Researcher: The target is the DRBM domain of ribonuclease 3 from Brucella suis biovar 1: DAKTELQEWAHQQGNVHPVYAILSRSGPDHDPLFLVEVTVKGFAPEKGEGRSKRIAEQSAAEAMLYREGV

The starting nanobody, numbered sequentially along its chain, is: QVQLQESGGGTVQPGGSLKLSCSAAPESISSFQSVGWFRQAPGQEREFVAGIIKIDGSTYYADSVKGRFTISRDNAMNAVYLQMNSVKAEDTAVYYCAADDLIVPFDWGYLIDYWGQGTQVTVSS

The predicted pose of the binder on its target:
């Protein structure tokens, strides 16, 4: 999955690791929207959204992989 | 399935010291980005006590415990500790370890995914 791919890519770049942070949680309790930011040291951060923290993390990882051409 | 386990609770005299420990299985507690201690006294809301963030080692404390309690991480022992010094009657509570894979501000403790069962700390003379 994208999180695993990003972790492998980050390791290749300089033995760094992706770090995920919650930026916001919005919407009603039964239909939440999480915004998550992924940071890899030395690269600009990326963001992802999802109905769960896991989905938001995957989305952020996918965005970073796409931006970096991986 | 991640399970957090607190230990070290017990009875301590006012002014005394006690050290709580939190570990996790099957993942190591050292793998979590956010680890915090919360406490709940009977009839009260659960409240934040102390927290530590993995990436930069930053620590955070509730005003009520600042200067008396210290949170630390020991990767070799696979544990996060809460050193409680100069304890007061008001510190009597069940203490919970909580952990999350993401950086979660401890003001947003309700978003933390994993919680332990709690360990009782009783301050009495």
């Amino acid at each position: 999955d994208a999180k695993t791919e990003l972790q492998e890519w980050a390791h290749q770049q300089g033995n760094v690791h992706p770090v995920y942070a919650i930026l916001s949680r919005s919407g009603p309790d039964h239909d939440p929207l999480f915004l998550v930011e992924v940071t890899v040291k030395g690269f600009a951060p990326e963001k992802g959204e999802g109905r769960s923290k896991r989905i938001a993390e995957q989305s952020a990882a996918e965005a970073m992989l796409y931006r970096e051409g991986v | 399935q991640v399970q957090l386990q607190e230990s070290g609770g017990g009875t301590v005299q006012p002014g005394g010291s006690l050290k709580l420990s939190c570990s996790a299985a099957p993942e190591s507690i050292s793998s979590f980005q956010s680890v915090g201690w919360f406490r709940q006294a009977p009839g009260q809301e659960r409240e934040f006590v102390a927290g530590i963030i993995k990436i930069d080692g930053s620590t955070y404390y509730a005003d009520s415990v600042k200067g008396r309690f210290t949170i630390s991480r020991d990767n070799a022992m696979n544990a996060v500790y809460l050193q409680m010094n100069s304890v007061k009657a008001e510190d009597t509570a069940v203490y919970y370890c909580a952990a999350d894979d993401l950086i979660v501000p401890f003001d947003w403790g309700y978003l933390i995914d994993y919680w332990g069962q709690g360990t009782q700390v009783t301050v009495s003379s």

How does it sit?

Modeller: All structures and binding effects here are computed, not measured. The binder mainly uses CDR3. Its I103 forms backbone hydrogen bonds with target strand residues Y20 and I22, while its L102 lies between that strand and the helical K53 and E57. Binder D100 and D113 form salt bridges with K53, and binder Q33 (CDR1) and I55 (CDR2) touch target V19.

Researcher: What does the CDR3 substitution W108L do?

Modeller: Predicted affinity rises, making this the best design so far. The tryptophan rests against target I22 and L23, whereas leucine only grazes L23. Binder L111 now reaches I22, so removing bulk may let the loop settle differently.

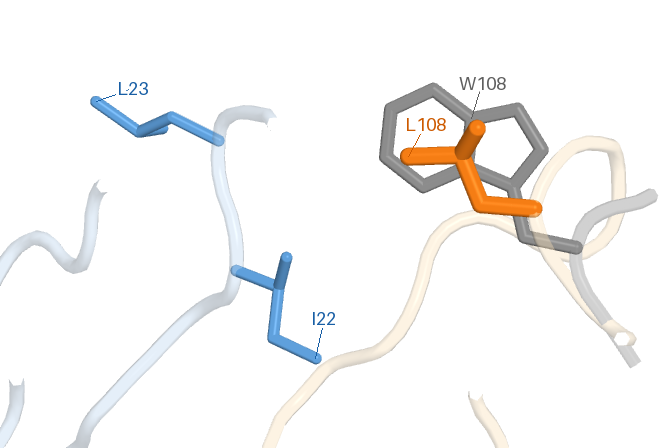
W108L beside target I22 and L23, with the old side chain gray, the new one orange and target residues blue. The close-ups each come from a single predicted structure, whose polar contacts are dashed; the discussion ignores those that don't recur across predictions.

Researcher: With L108 kept, what about G109A next door?

Modeller: It is expected to hurt, so glycine stays. Neither residue holds a contact with the target, but binder L111 loses target F34, despite small contact gains elsewhere. The loop may need glycine's backbone freedom.

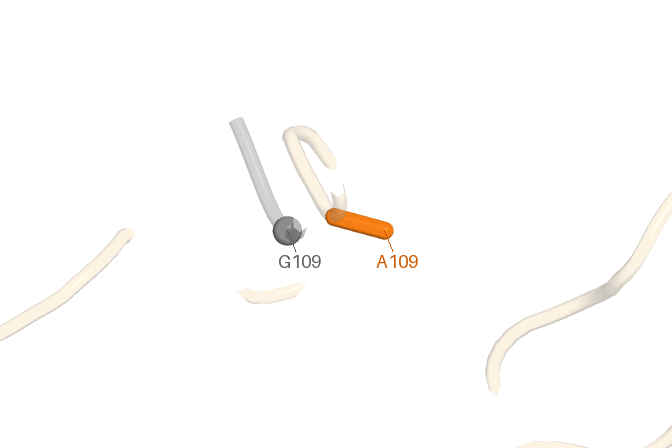
G109A, with no target residue close enough to be drawn.

Researcher: And L111D, further along CDR3?

Modeller: The predicted effect is strongly negative. Leucine lies against target I22, R25 and F34, and its backbone hydrogen-bonds to K53. The variant cannot be placed reliably, but a charged carboxylate probably suits that largely nonpolar patch poorly.

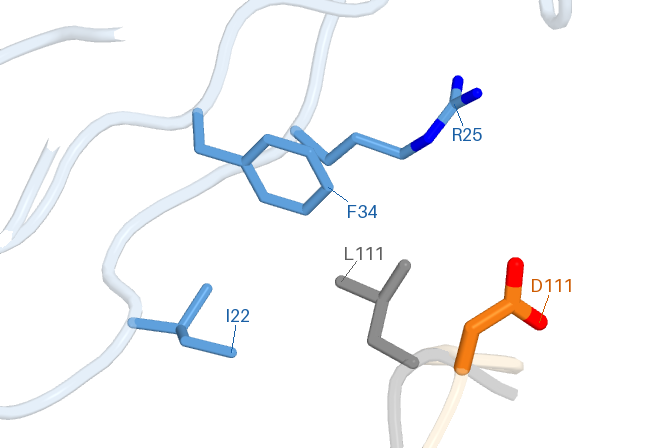
L111D laid onto the earlier pose, with target I22, R25 and F34.

Researcher: What if L102F accompanies L111D?

Modeller: The pair is far inferior by the score. Binder L102 normally touches target Y20, I22 and E57, but this variant has no dependable binding position. L111D alone does as much, so the round says little about phenylalanine.

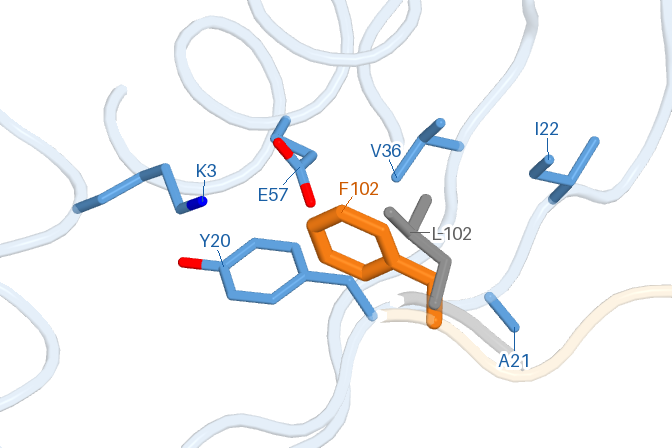
L102F laid onto the earlier pose, with target residues including Y20, I22, V36 and E57.

Researcher: How does D113W fare, near the end of CDR3?

Modeller: Predicted affinity falls sharply. Tryptophan cannot reproduce the aspartate's salt bridge with target K53, and how this variant sits is uncertain. Lost charge, added bulk or both could be responsible.

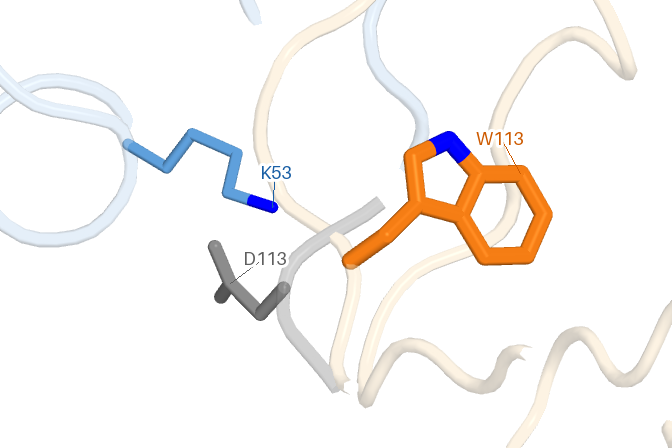
D113W laid onto the earlier pose, with target K53.

Researcher: What about L102S together with I103W?

Modeller: That design is predicted to bind much more weakly. The original pair covers the target strand from V19 to I22, and the variant yields no trustworthy arrangement. Serine offers less nonpolar surface and tryptophan may crowd the strand, but their effects cannot be separated.

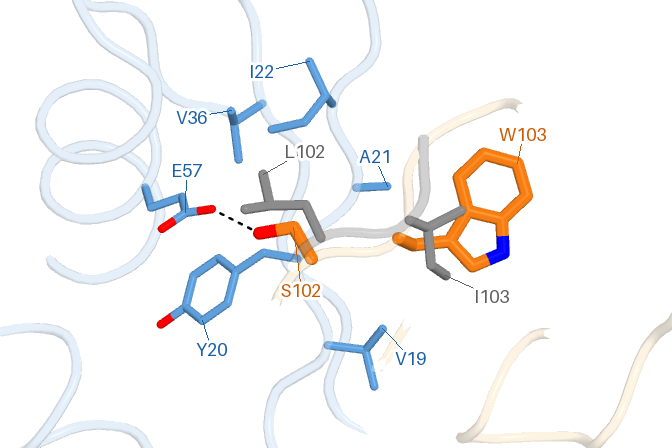
L102S and I103W, with target V19, Y20, A21, I22, V36 and E57.

Researcher: And L102I with L108I?

Modeller: The predicted effect is about neutral, so both leucines stay. Binder I102 keeps the contacts with target Y20, I22 and E57. Position 108 loses its marginal touch on L23, while binder P105 picks up I22. Together, these isomer swaps seem tolerated.

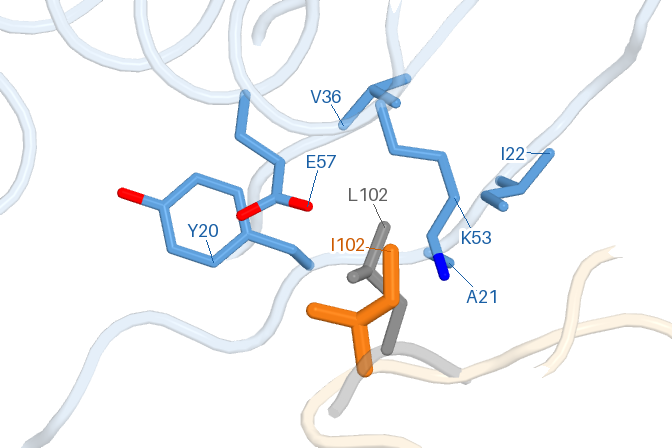
L102I, with target Y20, A21, I22, V36, K53 and E57.

Researcher: What does L102R do?

Modeller: It is expected to help, and becomes the best design so far. Arginine keeps leucine's contacts and adds a salt bridge with target E57. It also brings positive charge against target K53, and binder D100 loses its bridge to that lysine. The new pairing and longer reach may outweigh those costs.

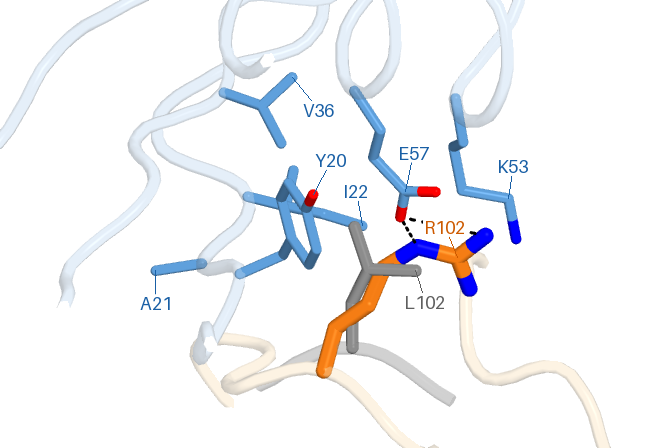
L102R, with target Y20, A21, I22, V36, K53 and E57.

Researcher: From there, what about R102M with I112L?

Modeller: Predicted affinity rises, and both are carried forward. Methionine gives up the E57 salt bridge but still touches target Y20, I22, K53 and E57, adding A21 and V36. Binder D100 regains its bridge to K53, though binder L111 loses I22. A flexible, uncharged chain plausibly fills this space without repelling the lysine. Position 112 has no lasting target contact either way, but could shape the loop, so neither substitution gets sole credit.

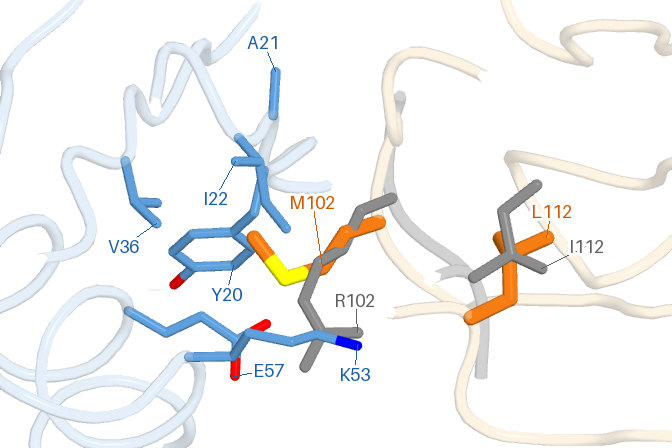
R102M and I112L, with target Y20, A21, I22, V36, K53 and E57.

Researcher: How does I103L compare with that design?

Modeller: It is far inferior by the score. Leucine keeps both the contacts with target V19 and A21 and the backbone bonds to Y20 and I22, while binder I55 replaces Q33 against V19. The contacts don't explain so large a drop. Isoleucine, branched close to the backbone, may better support the extended shape needed for strand pairing.

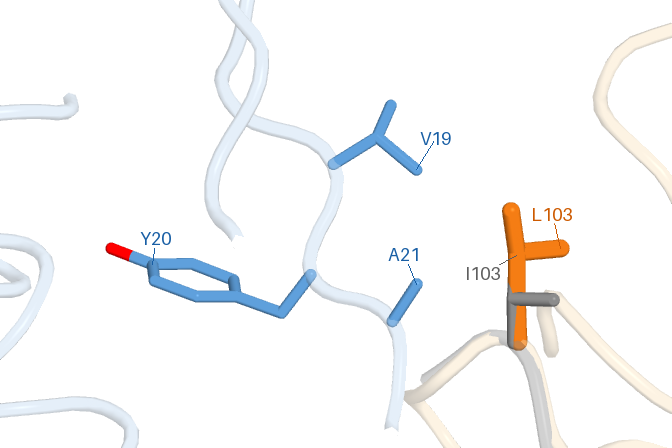
I103L, with target V19, Y20 and A21.

Researcher: And P105L, in the middle of CDR3?

Modeller: It is expected to hurt badly. Proline rests on target I22, while leucine finds no stable partner. Binder L111 also shifts from F34 to I22, and I55 replaces Q33 at V19. Proline's rigid ring probably helps hold the loop in shape.

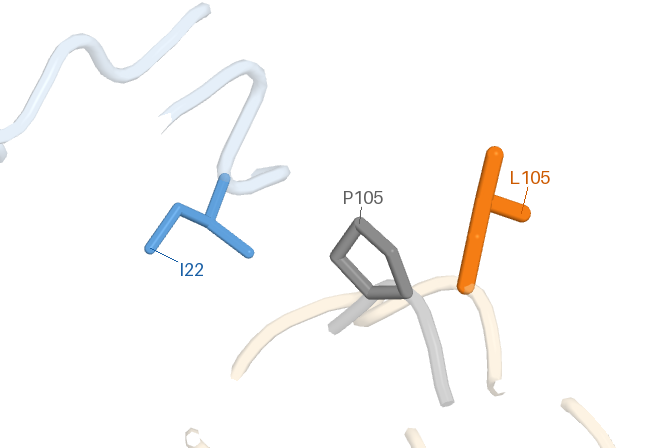
P105L, with target I22.

Researcher: What happens with L111Y?

Modeller: The predicted effect is negative. Tyrosine preserves leucine's contact with target F34 and its backbone bond to K53, and adds R25, while binder Q33 loses V19. An extra contact need not mean a better fit.

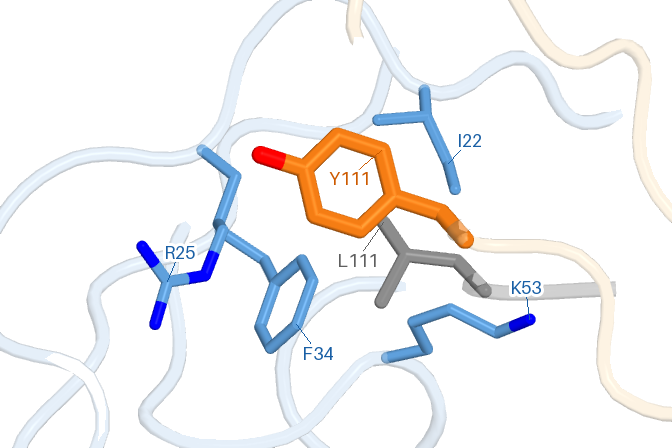
L111Y, with target I22, R25, F34 and K53.

Researcher: What about I103F?

Modeller: Predicted affinity falls steeply. The backbone bonds and the contact with target A21 survive, but both position 103 and binder Q33 lose V19. The ring seems a poor substitute for isoleucine's compact shape.

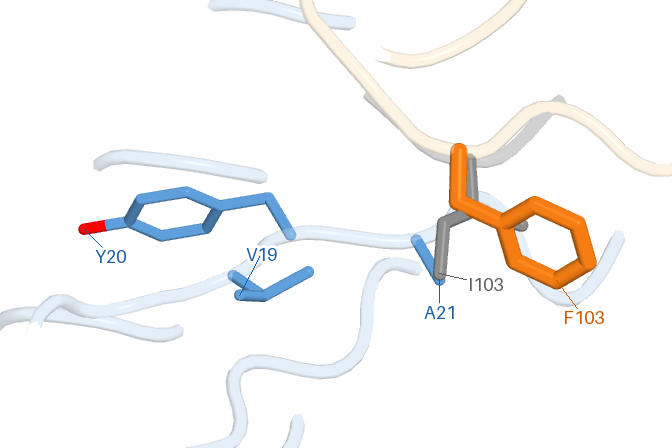
I103F, with target V19, Y20 and A21.

Researcher: And L111R?

Modeller: This variant is predicted to bind far more weakly. The contact with target F34 and the backbone bond to K53 disappear, leaving only a faint touch on K53. Target R25 and K53 may repel arginine, but aspartate also fares badly here, so losing a nonpolar side chain is the likelier shared cause.

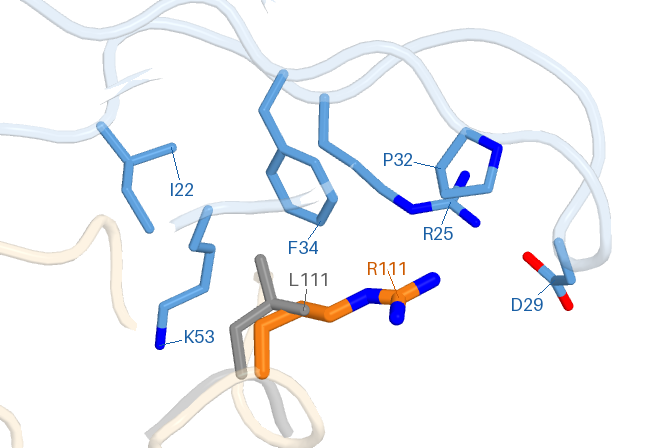
L111R, with target residues including R25, F34 and K53.

Researcher: How does I103N do?

Modeller: The predicted effect is strongly negative. Asparagine keeps the backbone bonds and target A21 but loses V19, which binder I55 now touches. Like leucine and phenylalanine, it lacks isoleucine's branching, and it is polar too. Backbone pairing alone appears insufficient.

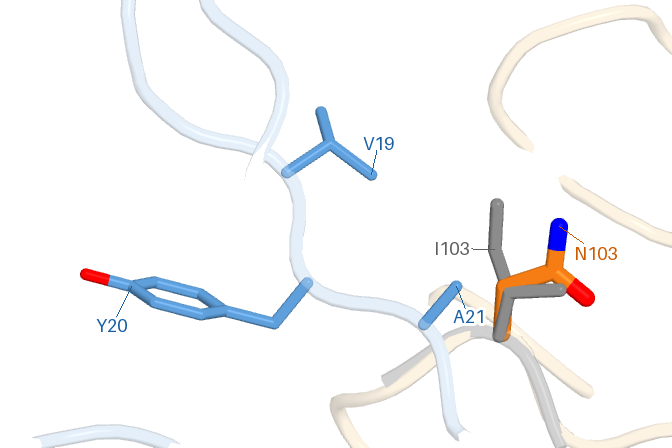
I103N, with target V19, Y20 and A21.

Researcher: What does L111F give?

Modeller: It is inferior by the score. Like tyrosine, it keeps target F34 and the backbone bond to K53 while adding R25. The contacts don't account for the loss, but both rings fall short, suggesting that shape matters more than tyrosine's hydroxyl.

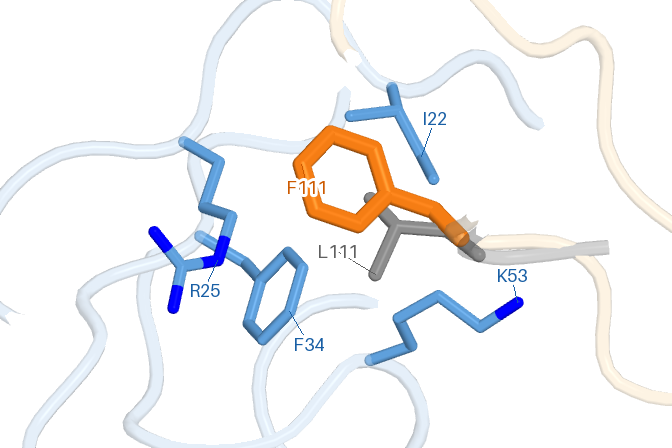
L111F, with target I22, R25, F34 and K53.

Researcher: Which design comes out best overall?

Modeller: The one carrying L102M, W108L and I112L, which is predicted to bind far more tightly than the start, with a confidently modelled interface: QVQLQESGGGTVQPGGSLKLSCSAAPESISSFQSVGWFRQAPGQEREFVAGIIKIDGSTYYADSVKGRFTISRDNAMNAVYLQMNSVKAEDTAVYYCAADDMIVPFDLGYLLDYWGQGTQVTVSS

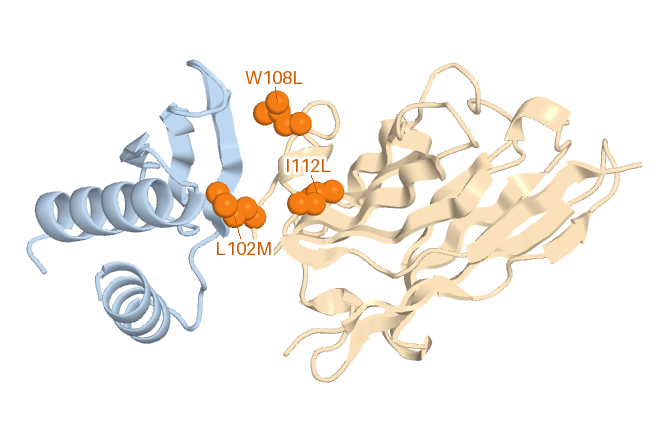
The final complex, with the target pale blue, the binder pale orange and side chains that differ from the start as orange spheres.

Researcher: So what does this target want from a binder?

Modeller: The predictions favor a CDR3 that pairs with the target strand at Y20 and I22, with isoleucine at binder position 103 covering V19 and A21. At 102 they favor a long, flexible side chain between strand and helix, with methionine, alongside L112, doing best. Binder L111 suits target F34, and D100 and D113 complement target K53. Binder Q33 touches V19, and V104 and P105 cover I22, while G109 and leucine at 108 seem to suit the loop's shape.

They argue against charges or aromatic rings at 111, tryptophan at 113, and replacing I103, P105 or G109. Even a conservative substitution that keeps its own contacts can be predicted to bind much more weakly.